Interviewer: The target is a bacterial DUF4258 domain-containing protein, with this sequence: MQYRDLIYRIHARQSMFTRSISDECVEHILQHGEAIEDYPHAFPFSAKLLLGRCNERPIHVVAAENRGKQQVIVITAYEPTIDKWEPDMKTRRKHS

The starting binder is a nanobody, with this sequence: EVQVVESGGGLVQPGGSLRLSCAASGFGEYFFIARMGWYRQAPGNQHERVAIIRASGKTDYPDSVKGRFTISRDNAKNTGYLQMNSLKSEDTAVYYCATILKDFGFGELEYWGQGTQVTVSS

The predicted pose of the binder on its target:
Amino acid sequence: MQYRDLIYRIHARQSMFTRSISDECVEHILQHGEAIEDYPHAFPFSAKLLLGRCNERPIHVVAAENRGKQQVIVITAYEPTIDKWEPDMKTRRKHS
Amino acid sequence: EVQVVESGGGLVQPGGSLRLSCAASGFGEYFFIARMGWYRQAPGNQHERVAIIRASGKTDYPDSVKGRFTISRDNAKNTGYLQMNSLKSEDTAVYYCATILKDFGFGELEYWGQGTQVTVSS
Repeated sequence: MQYRDLIYRIHARQSMFTRSISDECVEHILQHGEAIEDYPHAFPFSAKLLLGRCNERPIHVVAAENRGKQQVIVITAYEPTIDKWEPDMKTRRKHS
Repeated sequence: EVQVVESGGGLVQPGGSLRLSCAASGFGEYFFIARMGWYRQAPGNQHERVAIIRASGKTDYPDSVKGRFTISRDNAKNTGYLQMNSLKSEDTAVYYCATILKDFGFGELEYWGQGTQVTVSS
């Protein structure tokens, strides 16, 4: 994603603090991460789930994109677990 | 504060249809990332899952309702829906809406409504 402004929601900051996810990690994933799910019907802006790695840790970032203002809004960031995701961290397990 | 409220239950004849609504409040901009589900419980039975819709829009149904029930959502209105067609007497139950934040860094937060009665009877 490309942006002029990067906005973090309160929950995203709380999750990043609790899980020791740095601003640099999130910025890296926004720029170089893989889009693994799309949310075209997110309101008011469409959003994506991005996967990247920071120091060998798989990290998911959910971000919405206000393209009209070149803004990205970080909704949450977290480390996916194998109880919810296949080992590639891209494919949801069916029972979850 | 997050609240979930069901509506649209009632009495209907076999073969009839009902549409249930699930109004969520307090989620704000986070509503779209929640998984929504409909569950039902008849007297003397355990909860049965009848429909799931994920943030991606992907849905899942058990065989007992597949082809008859359709879950949907409107993220602009913070509302989910269950369209129930070809209703049978065994569909009689209290129907509950659940809004679930198990993924996306929210932990395991589940919000359930109070339930709405659906009665299918001649």

Numbering runs sequentially along each chain, without an antibody scheme. Where does the nanobody sit?

Designer: Every structure and effect here is a computed prediction, with no binding measurements behind it. The site centres on target strands carrying Y39, A47, V62, I75 and Y78, a largely hydrophobic surface that meets the binder's F32 in CDR1 and F104 in CDR3. The target also presents H11 and R19 from a helical region, and the positively charged R9, K84 and R92 from loops. The binder's CDR2 and a little of its framework touch the target too.

Interviewer: What does F32V do in CDR1?

Designer: Predicted affinity decreases. The binder's phenylalanine lies against target Y39, A42, A47, V62 and I75, and with valine the nanobody cannot be placed reliably. Valine is still hydrophobic, but it is probably too short to span the surface that the ring covers.

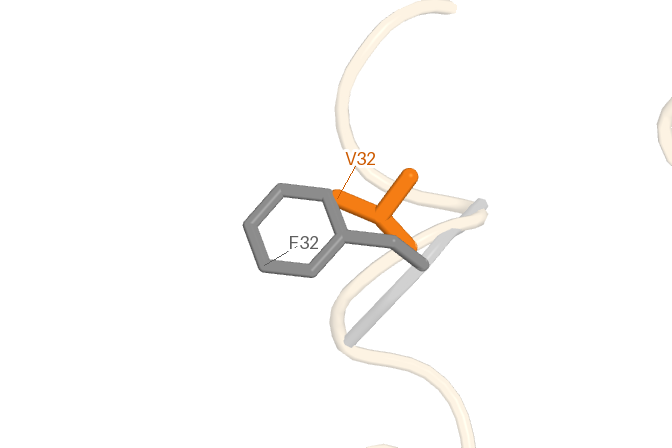
Binder mutation F32V, with the old binder laid onto the new pose, the old side chain gray and the new one orange; target residues, blue in close-ups, are too distant to be drawn here. Only one of the repeated predictions is pictured each time, with dashes for its possible hydrogen bonds; the text counts only contacts that most of the models share.

Interviewer: And Y30F, in the same loop?

Designer: Predicted affinity is essentially unchanged, so the start remains the working design, the one each new mutation is made on and compared with. Without its hydroxyl, the ring still touches target H11 and I75 but leaves R9. Elsewhere, binder D103 comes against target K84. The hydroxyl seems to add little in this setting.

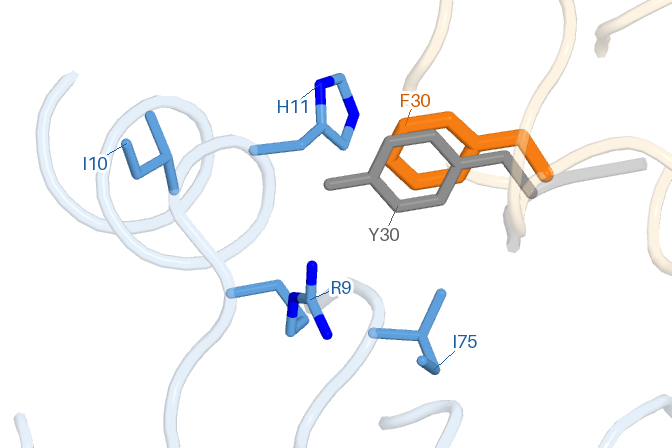
Binder mutation Y30F with target R9, I10, H11 and I75.

Interviewer: How does G105F in CDR3 fare?

Designer: That design is expected to be a weaker binder. The glycine's backbone forms hydrogen bonds with target H11 and R19, whereas the phenylalanine version has no dependable placement. Having no side chain, glycine can approach a surface closely and adopt unusual backbone angles, and a bulky ring may interfere with either.

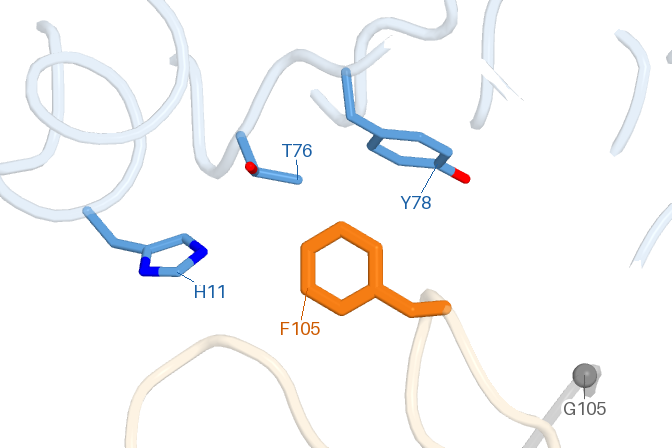
Binder mutation G105F with target H11, T76 and Y78, the old binder overlaid on the new pose.

Interviewer: What about F32Y?

Designer: It is predicted to bind worse. Phenylalanine's packing around target A47, V62 and I75 gives way to an uncertain complex. The only addition is a hydroxyl, which is costly to bury without a hydrogen-bond partner. Together with the valine result, this suggests that the position needs both the reach of a ring and a nonpolar tip.

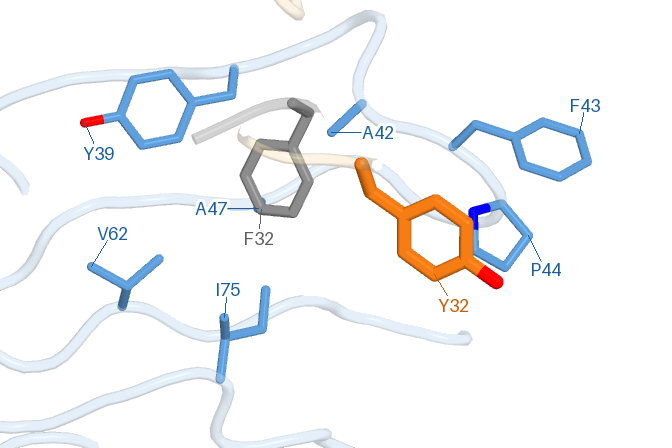
Binder mutation F32Y among target Y39, A42, F43, P44, A47, V62 and I75.

Interviewer: In CDR2, what is the effect of A55M?

Designer: It decreases predicted affinity. The binder's alanine rests against target Y39, and with methionine no clear binding arrangement emerges. That tyrosine also contacts binder F32, S56 and F104, so there may be little room around it for a longer side chain.

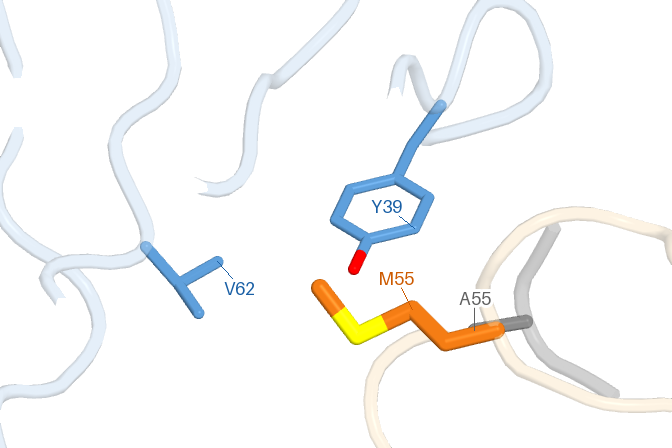
Binder mutation A55M beside target Y39 and V62.

Interviewer: What happens with D103E in CDR3?

Designer: Predicted affinity increases, and D103E joins the working design. Both aspartate and glutamate form a salt bridge with target R92, so the kind of contact is the same. Glutamate's extra methylene may let the charges meet with less strain, though the contacts alone do not establish that.

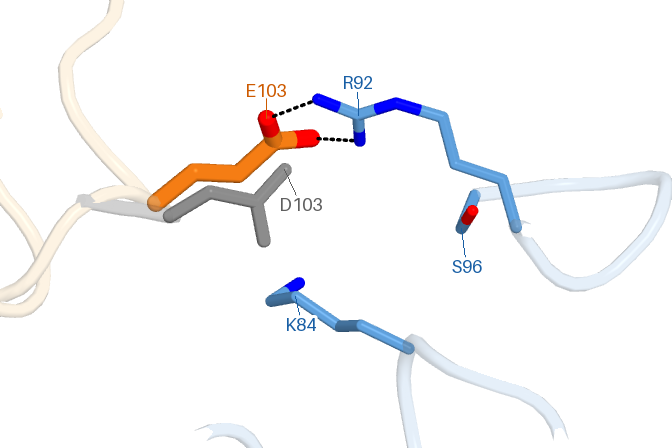
Binder mutation D103E with target K84, R92 and S96.

Interviewer: Next door, what does F104V do?

Designer: This design is predicted to bind worse than the working design. Binder F104 nestles against target Y39, V62 and Y78, while its backbone hydrogen-bonds to target T76. With valine, the nanobody's position becomes doubtful. A short, branched side chain probably leaves much of that hydrophobic space empty.

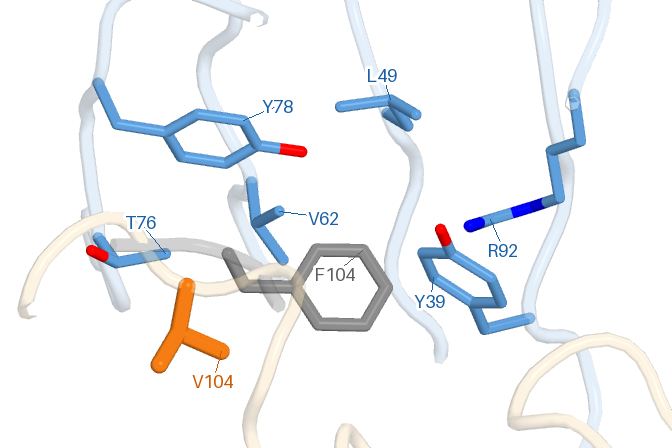
Binder mutation F104V among target Y39, L49, V62, T76, Y78 and R92.

Interviewer: And E29D in CDR1?

Designer: Predicted affinity stays about level, and the working design keeps E29. The shorter acid preserves both the packing and the salt bridge with target R9. Elsewhere, binder E108 gains a salt bridge with target K84, and binder G105 loses its backbone hydrogen bond to target H11. Either length of acid appears adequate here.

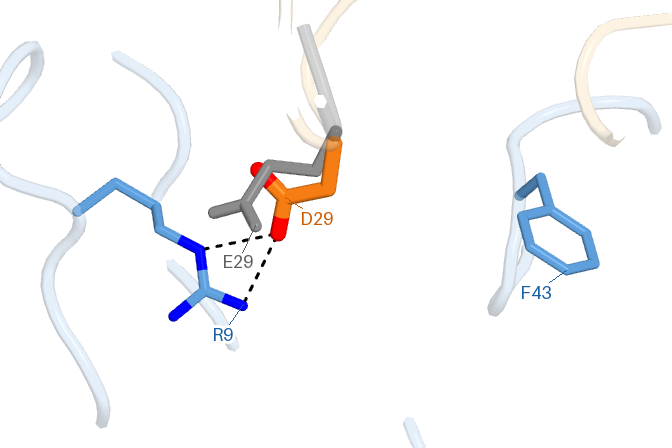
Binder mutation E29D with target R9 and F43.

Interviewer: How does I33P, also in CDR1, compare?

Designer: It is expected to be a much weaker binder. The isoleucine only grazes target V62 and I75, yet the proline design has no trustworthy bound arrangement. Such light contacts hardly explain so large a loss. Proline restricts the backbone and removes an amide hydrogen, so it may distort the loop that presents binder F32.

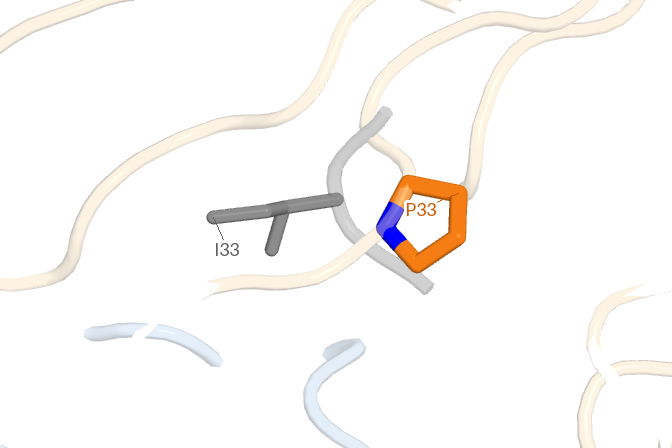
Binder mutation I33P, with the old binder overlaid on the new pose and no target residue near enough to draw.

Interviewer: What comes of F104D?

Designer: Predicted affinity decreases. The aspartate still touches target Y78, but gives up the packing with Y39 and V62 and the backbone hydrogen bond to T76. Instead it hydrogen-bonds to the side chain and backbone of target T81 and pairs with target K84. Binder R35 also gains a hydrogen bond to the backbone of target S96, and binder E108 a salt bridge with K84. These polar contacts apparently cannot replace a buried ring.

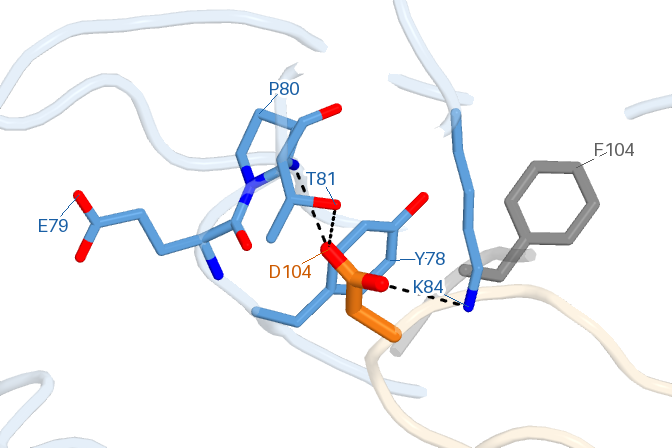
Binder mutation F104D with target Y78, E79, P80, T81 and K84, the old binder overlaid on the new pose.

Interviewer: What about K102N in CDR3?

Designer: The design is predicted to bind better, so K102N is carried forward alongside D103E. The binder's lysine only brushes target K84, whereas the asparagine version makes a backbone hydrogen bond with it. Removing a positive charge near another lysine plausibly eases repulsion and lets the loop settle closer.

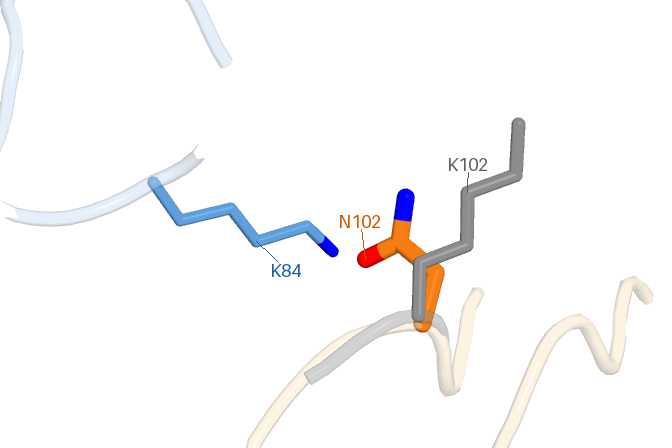
Binder mutation K102N beside target K84.

Interviewer: Further along CDR3, what does F106G do?

Designer: Predicted affinity decreases sharply. In the working design, binder F106 lies against target H11 and T76, and with glycine the complex is no longer well defined. The mutation removes the entire side chain and loosens the backbone next to binder G105, and both changes could contribute.

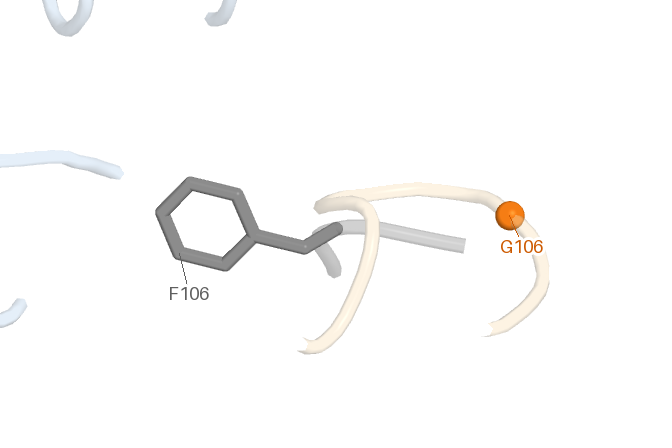
Binder mutation F106G, with the old binder overlaid on the new pose and no target residue within drawing range.

Interviewer: And G28P in CDR1?

Designer: That design is expected to be a much stronger binder, and G28P enters the working design. Neither glycine nor proline makes a lasting contact with the target, so the visible changes lie in their neighbours. Binder E29 now touches target I75, while binder Y30 gains a hydrogen bond to target R9 and packs against P44, leaving H11. A reasonable inference is that proline stiffens the loop in a shape that suits the site.

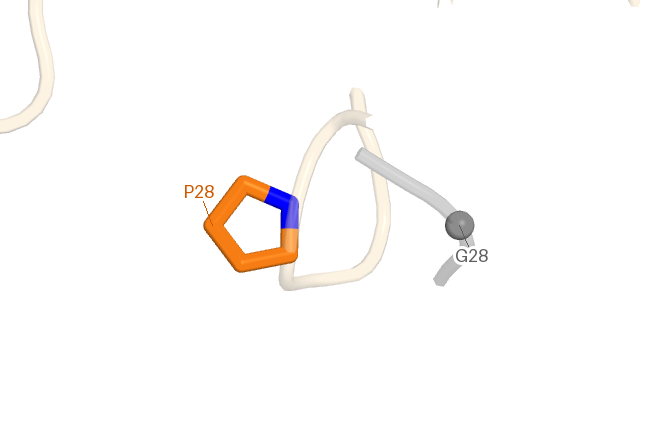
Binder mutation G28P, with the old binder overlaid on the new pose and no target residue near enough to draw.

Interviewer: How does F106R fare?

Designer: It is predicted to bind worse. Arginine keeps the contact with target H11 but not T76, and binder F104 loses its backbone hydrogen bond to T76 as well. Considering glycine and arginine together, the phenyl ring seems to provide packing that a flexible, charged chain only partly replaces, and it may steady the neighbouring backbone.

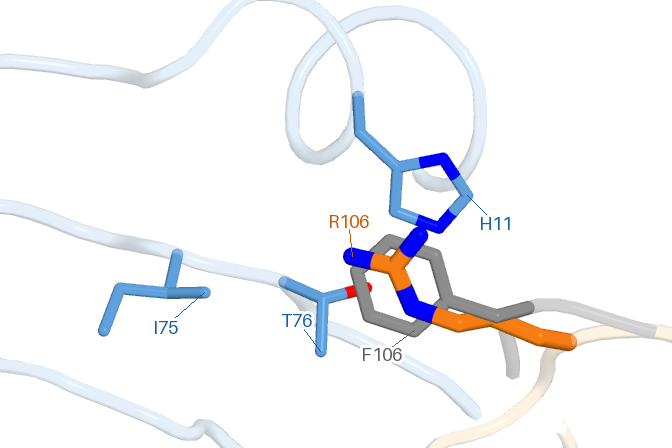
Binder mutation F106R with target H11, I75 and T76.

Interviewer: What is the result of E29F?

Designer: A large decrease in predicted affinity. Phenylalanine still lies against target R9, but the salt bridge and the contact with target I75 are gone, and the nanobody sits differently. Since aspartate is tolerated in the design without P28, the negative charge looks like the important feature, although the ring's bulk could also matter.

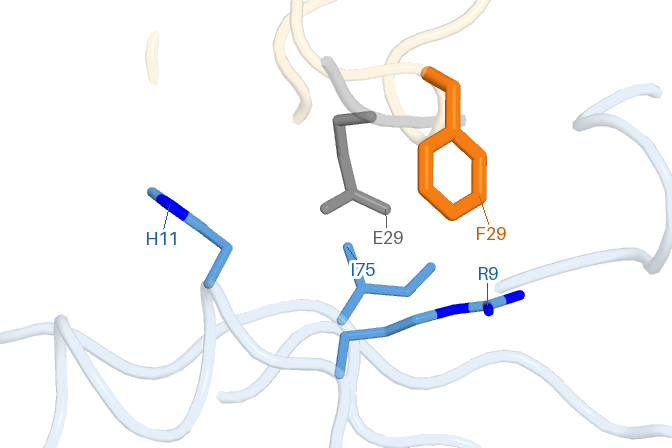
Binder mutation E29F with target R9, H11 and I75.

Interviewer: What happens with Y30G?

Designer: It is predicted to bind about as well, and the working design retains Y30. The tyrosine hydrogen-bonds to target R9 and packs against R9, P44 and I75, while glycine merely skims I75. The nanobody shifts, bringing its P28 against target H11 and its F31 against H11 and I75. Meanwhile, binder E29 leaves target I75, and binder F32 leaves A47 and I75. The new contacts may offset the lost ones, so a residue with many contacts need not be indispensable.

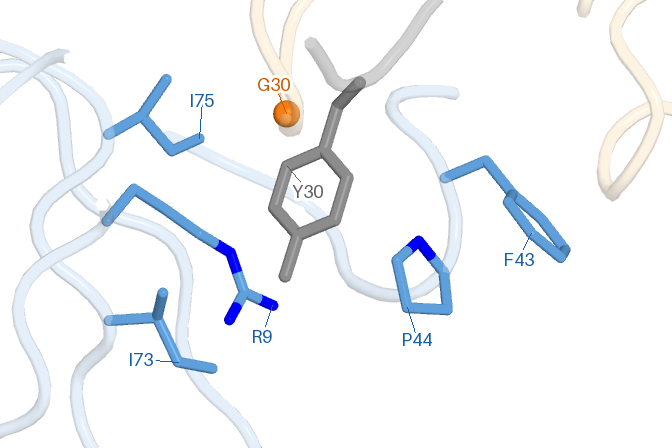
Binder mutation Y30G with target R9, F43, P44, I73 and I75.

Interviewer: Back in CDR3, what about F104W?

Designer: Predicted affinity decreases. Tryptophan keeps the packing with target V62 and Y78 and the backbone hydrogen bond to T76. It adds a backbone hydrogen bond to target H11 and trades Y39 for L49, while binder F106 loses touch with target T76. The larger ring seems to fit only by disturbing other packing. With valine and aspartate also disfavored, phenylalanine looks the closest match in size and chemistry.

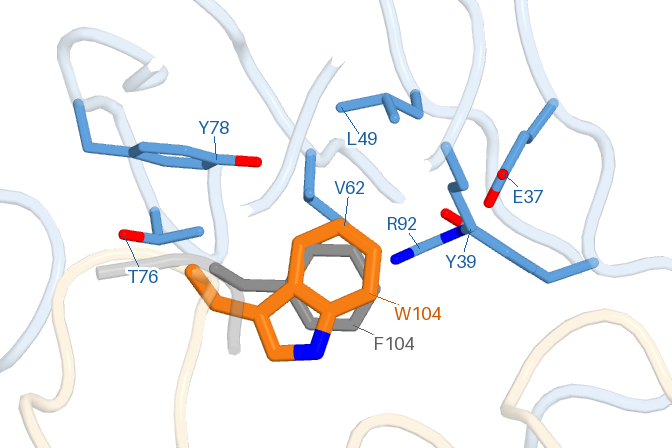
Binder mutation F104W among target E37, Y39, L49, V62, T76, Y78 and R92.

Interviewer: And I33L?

Designer: The leucine design is expected to be a weaker binder. Where isoleucine lightly touches target V62 and I75, leucine packs against Y39 and V62, and binder E103 gains contact with target K84. However, binder E29 loses target I75, and binder Y30 loses its packing and hydrogen bond with target R9. As with proline, the cost may lie in how the rest of CDR1 is held.

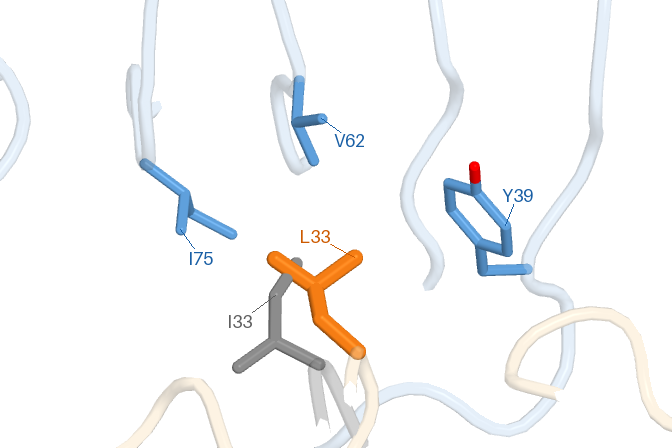
Binder mutation I33L with target Y39, V62 and I75.

Interviewer: What does R54N do in CDR2?

Designer: It leaves predicted affinity about where it is, and R54 stays. The binder's arginine hydrogen-bonds to the backbone of target S96, while asparagine has no persistent partner. S96 ends the target chain shown and may be mobile, which could make that bond worth little.

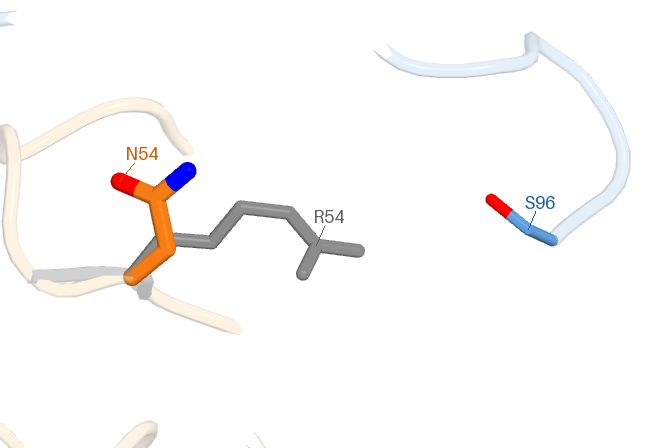
Binder mutation R54N beside target S96.

Interviewer: Which design ranks highest overall?

Designer: The one carrying G28P, K102N and D103E, which is predicted to bind far better than the start and has a confidently modelled interface. Its sequence is: EVQVVESGGGLVQPGGSLRLSCAASGFPEYFFIARMGWYRQAPGNQHERVAIIRASGKTDYPDSVKGRFTISRDNAKNTGYLQMNSLKSEDTAVYYCATILNEFGFGELEYWGQGTQVTVSS

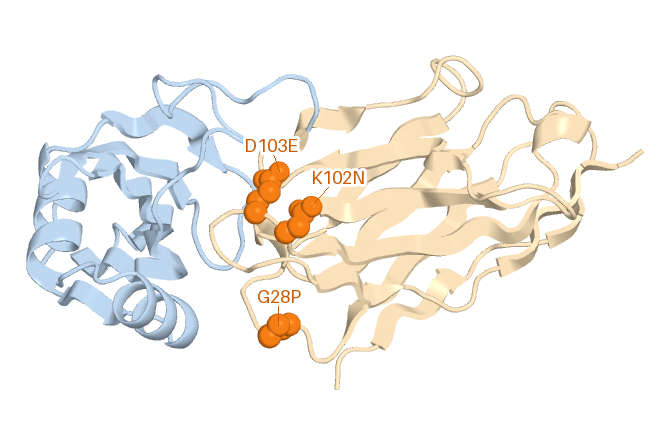
The whole final complex, with the target pale blue, the binder pale orange and the side chains that differ from the start as orange spheres.

Interviewer: So what does this target want from a binder?

Designer: The predictions favor phenylalanine at binder positions 32 and 104, covering the hydrophobic strands around target Y39, and at 106, against target H11 and T76. Around these rings they favor acids facing the target's positive charges: either acid at binder 29 for target R9, and glutamate at 103 for target R92. Near target K84, which pairs with binder E108, neutral asparagine at 102 is preferred to lysine. In CDR1 they favor proline at 28 and isoleucine at 33, probably for loop shape, while binder positions 30 and 54 tolerate the replacements tried.

They argue against shrinking those phenylalanines or making them more polar, enlarging the ring at 104, replacing the acid at 29 with an aromatic residue, and putting proline or leucine at 33. They also favor keeping binder A55 and G105 small, where the nanobody lies close to the target.